Side-chain replacements in a minibinder against a putative glycosyltransferase

The starting design is a 75-residue minibinder that lies against a putative glycosyltransferase from Flavobacteriaceae, or possibly one domain of it. All structures and outcomes described here come from modelling, and none has been checked by experiment.

Target sequence: MTKKVSIIVPCYNQAHYLKDALRSVLCQTFTNWECIIVNDGSPDNTKTIASQWCAKDDRFVYLEKQNGGLSSARNAGIQIAKGEFILPLDADDLIHQEYLEKLVPVLNQNKKLAIVSCYSNFL

Starting binder sequence: QPLPHLHHFLYRKFKYFEKYRKFLEEKAKEFAKELEEGEEPEEIEENEDGDKIYYKTFEDEDGNEFEFAIIQPPQ

This is the structural model for those sequences.
């Protein structure tokens, strides 16, 4: 199974927000993604919430590591990412449901591009 | 309404990604500010949906080139 986008969700002690972030990923109109939830050794119920999402949809992947900071958690997710493109998404943030549908073709059609973004007031 | 700013960043996966991530984000934000101030981008394309795609190339101190795009859907 070849994935186009790896969405990396590093999480520490933010279980309360995690559900909304993961729902915004699930609702993407573009579907060829994996979502790697990296639990940076959270003391809250992050593991339980992440496990529920992985059971619901096999595009969610759970990775747990010893606490080392969100940058180390992001790196851990990137190391196992299978996607051609990377979308870092903080556990307390959201993405618009059309984000990937609009931006993936831009990167896919121009191999020289390193990065693409869009204006937030449109979305 | 808040002032326009960039909505997340989608990256091509490449060797040494984390080394360049912050540089790429800072240059993309700089590019967006230039566009808001009325500077012309290096290239403009329009896709089939009417989105405008603005391009700019930046170099790091070692001469490595990075191309950025900002997409603006039709209003």
């Amino acid at each position: 199974m070849t994935k186009k986008v790896s969405i990396i969700v590093p999480c520490y002690n933010q279980a309360h927000y995690l559900k909304d972030a993961l729902r915004s990923v699930l609702c993407q109109t573009f579907t060829n993604w994996e979502c790697i939830i990296v639990n940076d050794g959270s003391p809250d119920n992050t593991k339980t919430i992440a496990s529920q999402w992985c059971a619901k949809d096999d595009r969610f992947v759970y990775l747990e590591k010893q606490n080392g900071g969100l940058s180390s958690a992001r790196n851990a997710g990137i190391q196992i990412a299978k996607g051609e493109f990377i979308l870092p998404l903080d556990a307390d943030d959201l993405i618009h449901q059309e984000y990937l549908e609009k931006l993936v073709p831009v990167l896919n059609q121009n191999k020289k591009l390193a990065i693409v973004s869009c204006y937030s007031n449109f979305l | 309404q808040p002032l326009p700013h960039l909505h997340h960043f989608l990256y091509r996966k490449f060797k040494y990604f984390e080394k360049y991530r912050k540089f790429l984000e800072e240059k993309a934000k700089e590019f967006a500010k230039e566009l808001e101030e009325g500077e012309e981008p290096e290239e403009i394309e329009e896709n089939e949906d009417g989105d405008k795609i603005y391009y700019k190339t930046f170099e790091d101190e070692d001469g490595n080139e990075f191309e950025f795009a900002i997409i603006q859907p039709p209003q």

The binder's first and fourth strands form backbone hydrogen bonds with the target segment from Ala114 to Ser117, and the first also pairs with target Ile86. The binder's N-terminal loop runs past target Tyr99 and Ser120, while its helix reaches target Asn75 and Ile78. Each variant is made from, and compared with, the best design so far, called the reference. Replacements are always in the binder.

1. Tyr11Ile, Glu18Leu and Arg21Gln together leave predicted binding about the same. Ile11 keeps the backbone bond to target Ile86 and the packing on Ile115, but no longer reaches Pro88. Leu18 adds target Gln79 to its contacts, and Gln21 removes a positive charge from beside target Arg74. Gains and losses may cancel, or each may be small. The starting design remains the reference.

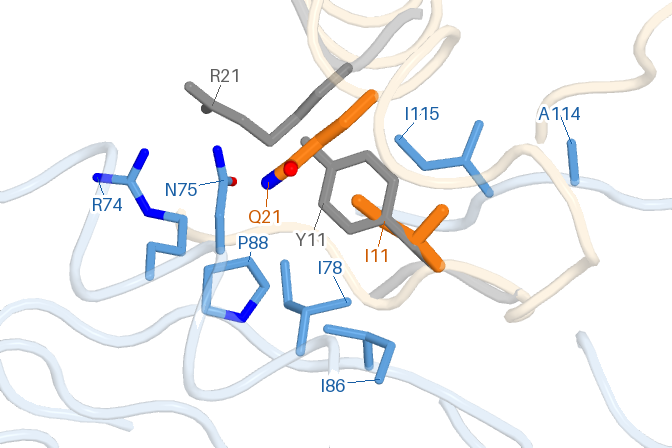
Tyr11Ile and Arg21Gln near target Arg74, Ile86, Pro88 and Ile115, with old side chains gray, new ones orange and target residues blue. Here and below, any dashes link polar atoms that lie close in one sampled model; the description keeps to bonds found in a majority of the models.

2. The combination of Tyr11Phe, Glu36Leu and Glu43Lys is predicted to strengthen binding. Phe11 drops the hydroxyl but keeps the ring against target Pro88 and Ile115. Leu36 packs on target Tyr119, which the glutamate only grazed, and the backbone of binder Ala32 gains a hydrogen bond to that tyrosine. Lys43 merely brushes target Asn110. Better nonpolar cover for Tyr119 is a plausible cause, though no replacement is tested alone. All three pass into the new reference.

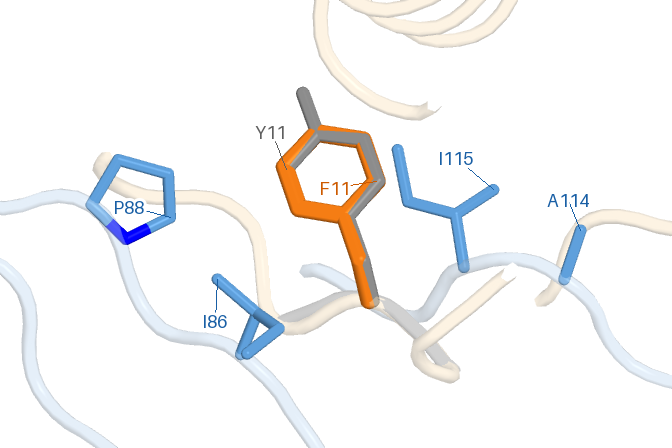
Tyr11Phe beside target Ile86, Pro88 and Ile115.

3. With Phe9Asn, Phe11Trp and Ala69His, predicted binding weakens sharply. The model cannot place this binder reliably, so there are no new contacts to read. In the reference, Phe9 lies on target Ile115 and Ser117, Phe11 on Pro88 and Ile115, and Ala69 on Leu113 and Val116. Losing a nonpolar ring, or crowding the paired strands with larger ones, could each be responsible. The reference stands.

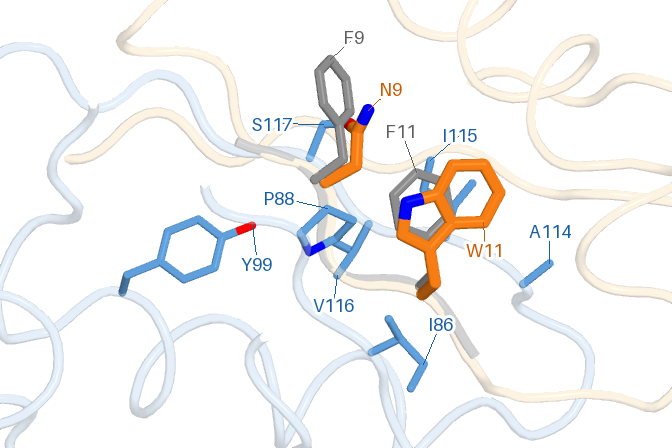
Phe11Trp and Phe9Asn with target Pro88, Tyr99, Ile115 and Ser117.

4. His5Gln makes no appreciable difference to predicted binding. Both residues bond to target Ser120 through their backbone, which probably explains why the side chain can be exchanged. The replacement is not kept.

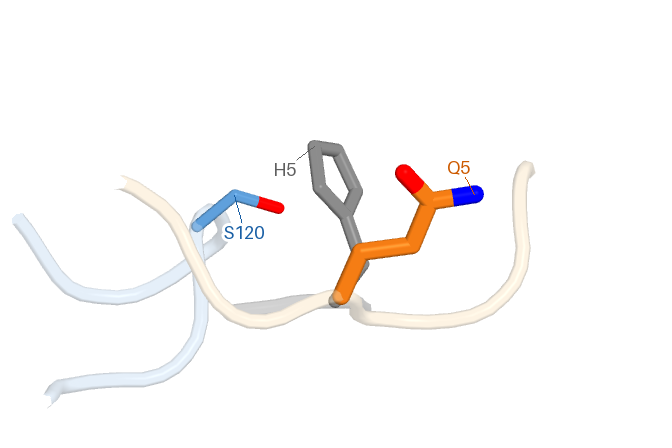
His5Gln next to target Ser120.

5. Leu24Val is predicted to weaken binding. Valine packs on target Ile115, which leucine hardly reached, so the local contact does not explain the result. Elsewhere, binder Leu6 loses target Cys118, His7 loses a hydrogen bond to Asp93, and Arg21 leaves Arg74. Valine branches close to the backbone and suits helices less well than leucine, so it may unsettle the binder's helix. Leu24 stays.

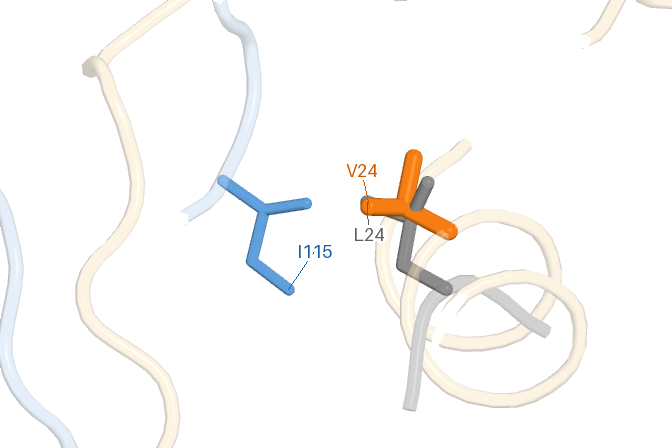
Leu24Val beside target Ile115.

6. Phe68Val is predicted to strengthen binding. Both side chains pack on target Ile115, but with valine present, binder Leu24 also settles on target Ala114 and Ile115. Binder Ile71 gains target Phe122, while some peripheral contacts lapse. A compact, branched residue suits a strand, and removing the ring may let the helix come closer. This variant becomes the reference.

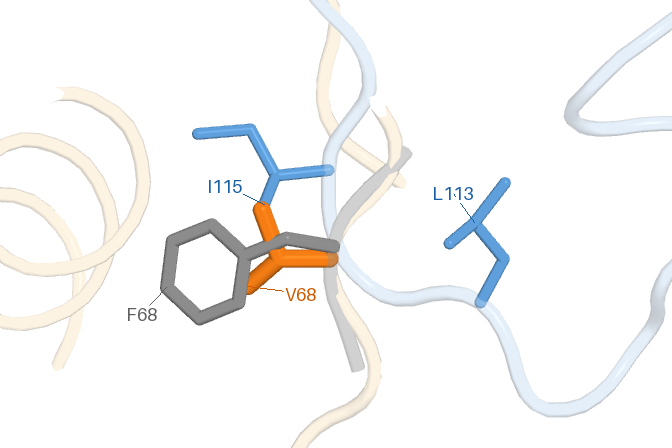
Phe68Val with target Leu113 and Ile115.

7. Lys15Pro leaves predicted binding essentially unchanged. Neither residue makes lasting contact with the target, and this binder loop appears to accommodate proline's restricted backbone. The reference keeps Lys15.

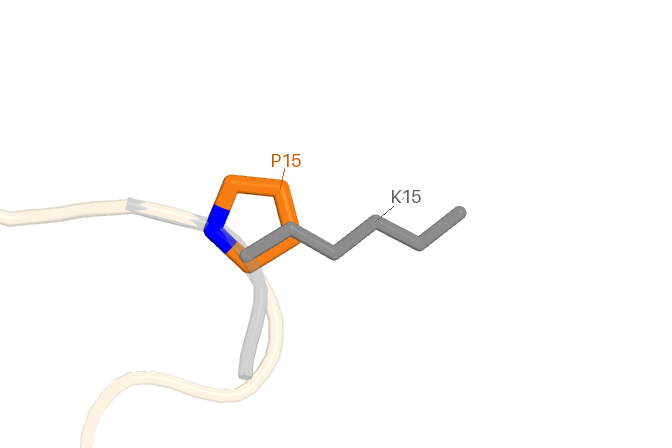
Lys15Pro, with no target residue near enough to be drawn.

8. For His7Arg, predicted binding is about level with the reference. Arginine forms a salt bridge with target Asp93, and binder His8 gains a hydrogen bond to the same aspartate. However, the histidine's backbone bonds to target Tyr99 and Cys118 disappear, as does its packing on Ser120. One set of contacts seems to have been traded for another of similar worth, and the reference is unchanged.

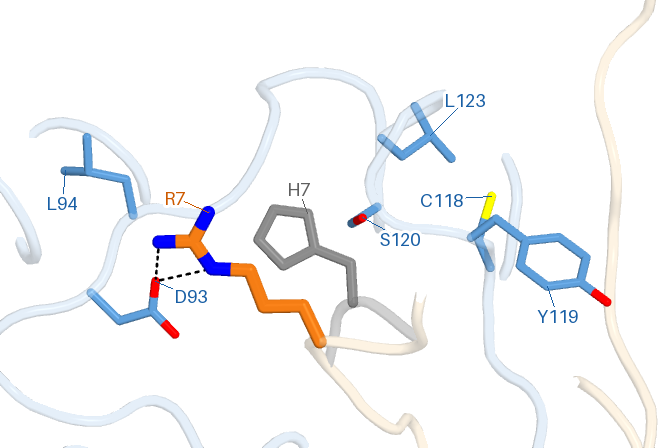
His7Arg among target Asp93, Cys118 and Ser120.

9. Leu35His, Asp51Glu and Ala69Ser are together predicted to weaken binding. His35 gains a hydrogen bond to target Tyr119, but binder Ala32 loses its own. Glu51 preserves the salt bridge to target Lys102 and adds packing. Ser69 keeps alanine's contacts, yet brings a hydroxyl against the nonpolar target residues Leu113 and Val116. Burying that polar group may be costly, although its share of the loss is unknown. None of the three is retained.

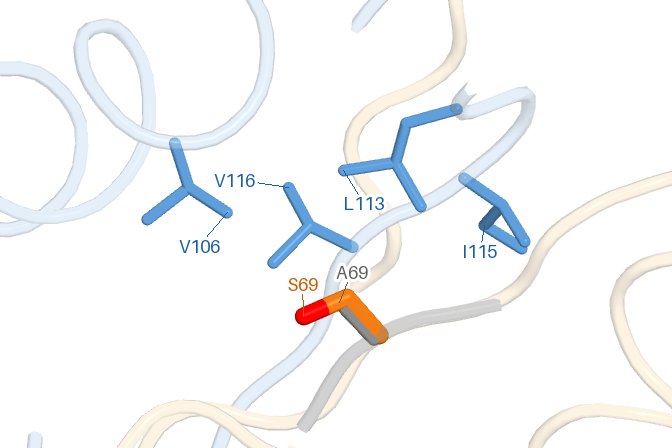
Ala69Ser facing target Leu113 and Val116.

10. A large loss of predicted binding follows Leu10His, Glu18Asp and Leu36Phe. Leu10 fills a hydrophobic pocket lined by target Phe85, Leu87, Leu100, Leu103, Val104, Leu107 and Val116. Histidine stays in the pocket and touches target Val5, but loses Leu87, Leu100 and Val104, and its polar ring seems poorly suited to such surroundings. The shorter Asp18 only skims target Asn75, and Phe36 leaves Tyr119, so these may contribute too. The reference is kept.

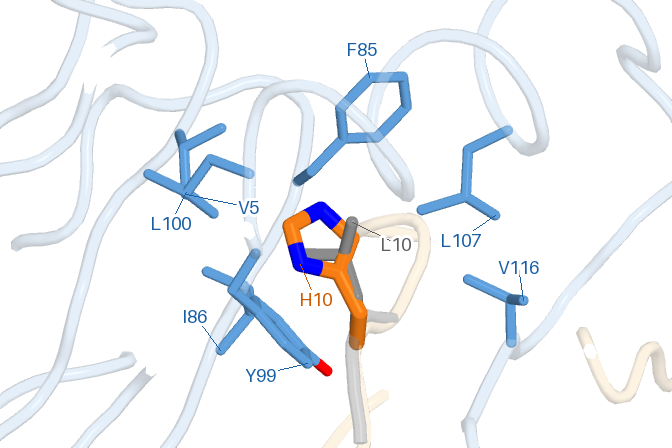
Leu10His with target Val5, Phe85, Leu100, Leu107 and Val116.

11. Leu10Tyr alone is predicted to weaken binding greatly. The tyrosine lies outside the pocket, bonding to the backbone of target Ile86 and packing on Pro88 and Ile115. These are the contacts of binder Phe11 in the reference, which suggests that the strand has slipped by one residue. The pocket apparently suits leucine much better than a larger ring with a polar tip. Leu10 remains.

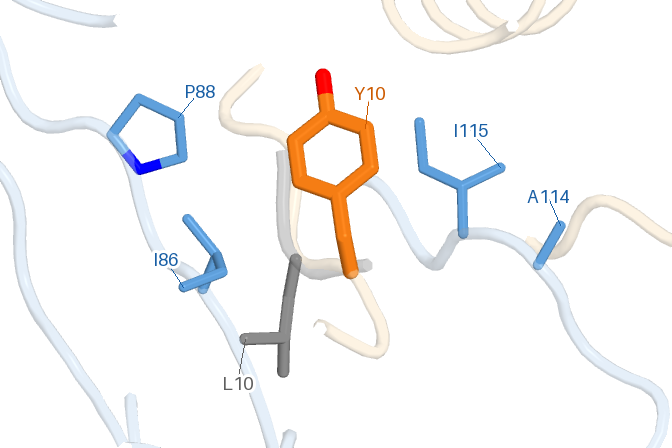
Leu10Tyr near target Ile86, Pro88 and Ile115, with the old binder laid onto the new pose.

12. His7Leu, Arg12Lys and Ala32Pro are also predicted to weaken binding by a wide margin. Arg12 forms a salt bridge with target Glu84 and hydrogen bonds to the backbone of Leu107, Asn110, Lys111 and Leu113. Lysine has the same charge but lacks the broad guanidinium group, and it loses the links to Glu84 and the Leu107 backbone. Pro32 gives up the bond to target Tyr119 and may distort the helix, as binder Leu36 also leaves that tyrosine. Leu7 keeps its backbone bond to target Cys118. Positions 12 and 32 are both plausible causes, and the variant is discarded.

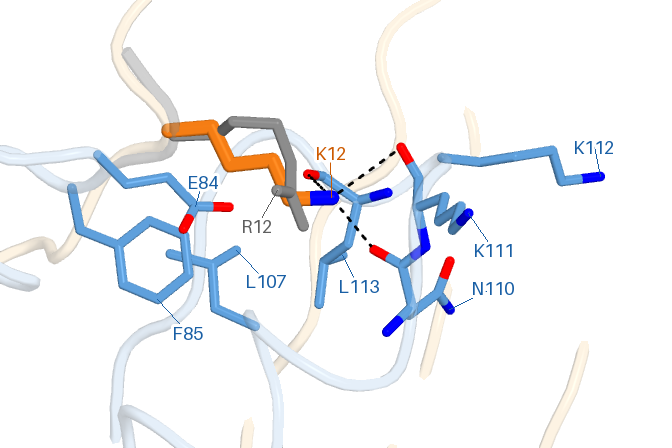
Arg12Lys with target Glu84, Leu107, Asn110, Lys111 and Leu113.

13. Predicted binding weakens with Leu6Lys, Lys13Arg and Phe17Tyr. Lys6 forms a salt bridge with target Asp90 but abandons leucine's packing on Ser117, Cys118 and Tyr119, and binder His5 loses its bonds to Ser120. Arg13 moves a hydrogen bond from the backbone of target Ala81 to that of Lys82, while Tyr17 still packs on Ile78 and Ile86. The disturbed N-terminal loop is the likeliest explanation, though it is not isolated. The reference stands.

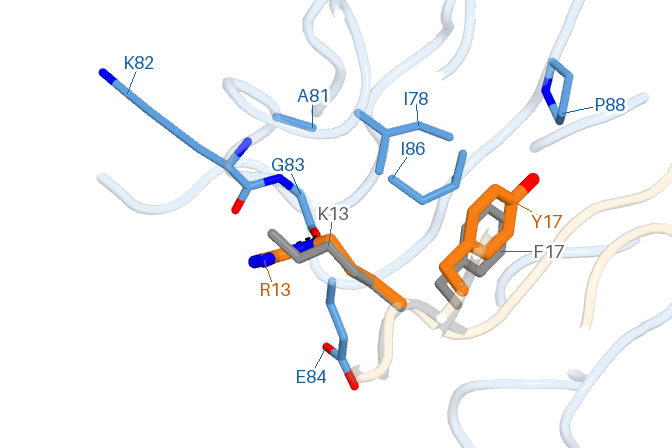
Lys13Arg and Phe17Tyr near target Ile78, Ala81, Lys82, Gly83 and Ile86.

14. Leu36Glu, Glu42Asp and Val68Ile are predicted to weaken binding. Restoring glutamate at position 36 largely removes the packing on target Tyr119, and the bond from binder Ala32 goes too, reversing what is seen in variant 2. Position 42 stays clear of the target, and Ile68 packs on target Ile115 as valine does. The pattern supports a role for Leu36, although the extra bulk at position 68 could also matter. These replacements are dropped.

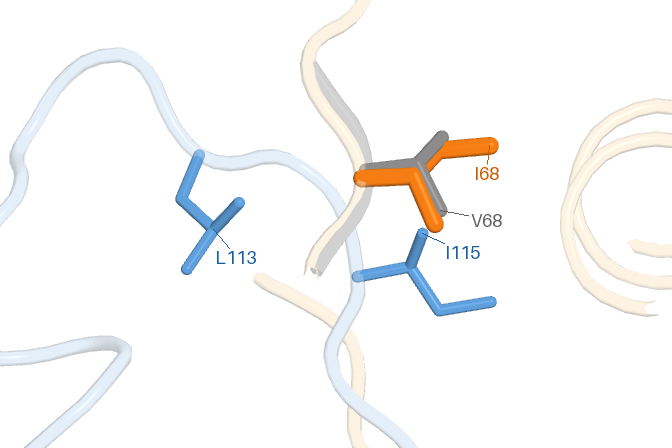
Val68Ile with target Leu113 and Ile115.

15. His5Gln, Lys13Gly and Leu36Pro likewise give weaker predicted binding. Gly13 keeps its backbone pairing with target Glu84 but has no side chain to bond to Ala81 and Gly83 or pack on Ile86. Pro36 scarcely reaches target Tyr119. Since His5Gln alone is neutral in variant 4, the other two are the more likely causes. The reference does not change.

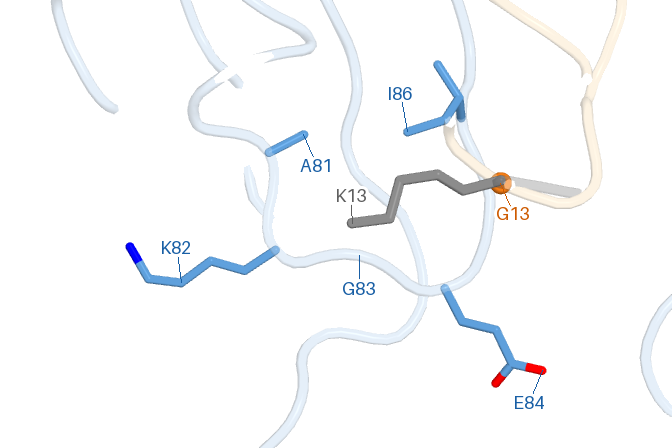
Lys13Gly beside target Ala81, Gly83, Glu84 and Ile86.

16. His7Arg, Tyr16Gly and Glu67Leu are predicted to strengthen binding. Arg7 again pairs with target Asp93, and position 16 has no lasting target contact before or after. Leu67 gives up a hydrogen bond to target Asn110 and adds packing on Lys112, while keeping Leu113 and the backbone bond to Ala114. Because His7Arg alone is neutral in variant 8, the gain may come from leucine's nonpolar contact, from glycine easing the loop, or from the combination. All three enter the new reference.

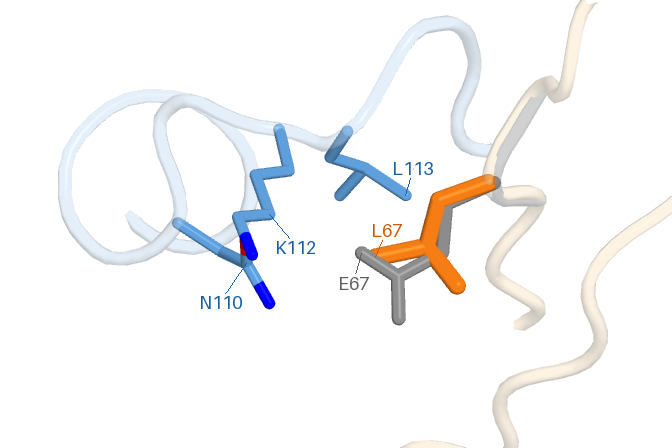
Glu67Leu with target Asn110, Lys112 and Leu113.

17. The set Leu10Tyr, Leu35Met and Gln75Ala is predicted to weaken binding. Unlike in variant 11, tyrosine occupies the pocket and retains the backbone bond to target Val116. It gains target Val5 but loses packing on Leu100 and Val116, again suggesting a poorer fit than leucine. Met35, like leucine, only grazes target Tyr119, and binder Ala75 loses the glutamine's contact with target Phe122. The reference is kept.

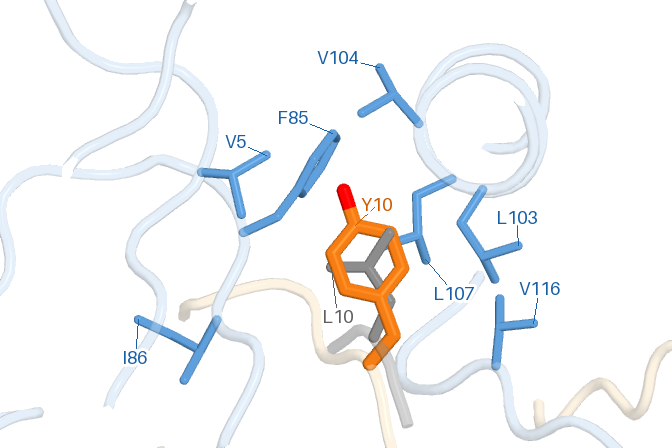
Leu10Tyr among target Val5, Phe85, Leu103, Val104, Leu107 and Val116.

18. Leu6Met, Phe11Ile and Glu25Asp lead to weaker predicted binding. Met6 keeps target Ser117 but loses Cys118 and Tyr119, and Ile11 again falls short of Pro88. Position 25 remains at the fringe of target Ile115. Reduced packing probably accounts for the loss, but Ile11 also appears in the neutral variant 1, so it cannot be singled out. The variant is not adopted.

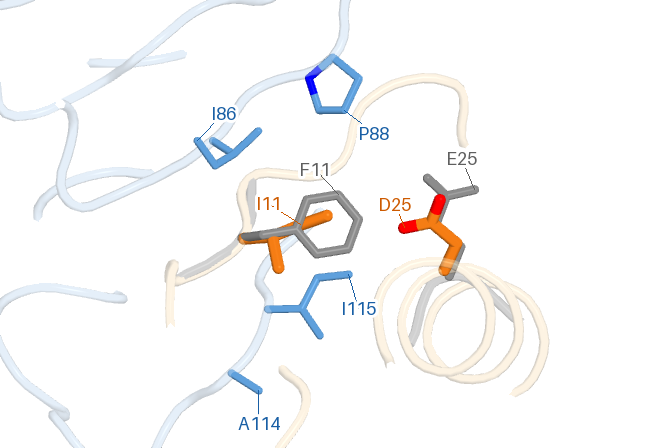
Phe11Ile and Glu25Asp near target Ile86, Pro88 and Ile115.

The best design overall is variant 16, which carries His7Arg, Tyr11Phe, Tyr16Gly, Glu36Leu, Glu43Lys, Glu67Leu and Phe68Val. It is predicted to bind much more strongly than the starting design, and its interface is modelled with confidence.

Final binder sequence: QPLPHLRHFLFRKFKGFEKYRKFLEEKAKEFAKELLEGEEPEKIEENEDGDKIYYKTFEDEDGNEFLVAIIQPPQ

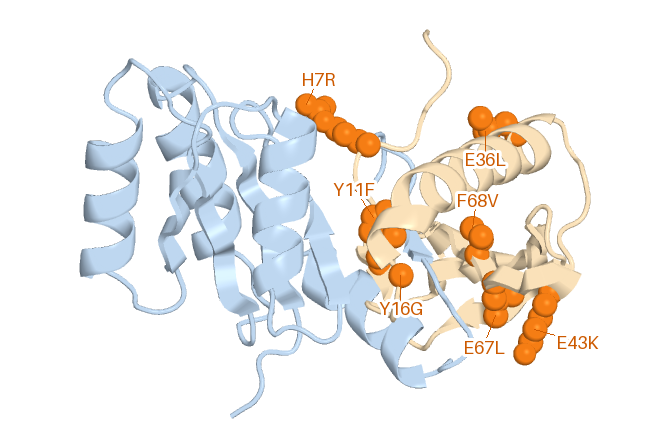
The whole final complex, with the target pale blue, the binder pale orange and the side chains that differ from the start as orange spheres.

For this target, the predictions favor a binder whose strands pair with the backbone from Ala114 to Ser117 and whose side chains fit closely around that segment. Binder position 10 is best served by leucine, in the pocket formed by target Phe85, Leu103, Leu107 and their neighbors. Around target Ile115, the favored arrangement is phenylalanine at binder positions 9 and 11, leucine at 24 and the smaller valine at 68, with alanine at 69 facing target Val116. Of these choices, only those at positions 10, 24 and 68 are supported by single replacements.

At the edges, the predictions favor leucine at binder positions 6 and 36 against target Tyr119, and at 67 against target Lys112 and Leu113. They also favor arginine at position 12, reaching target Glu84 and the backbone near Asn110, and a long basic side chain at 13 beside target Gly83. This evidence comes from combined replacements and is less certain. Positions 5, 7 and 15 tolerate the single replacements tried.

The changes to avoid are polar or bulky rings at position 10, valine at 24 and, more tentatively, polar or larger residues at 69 and proline at 32 or 36. An added salt bridge or hydrogen bond does not by itself improve predicted binding here, especially when it displaces existing packing or backbone bonds.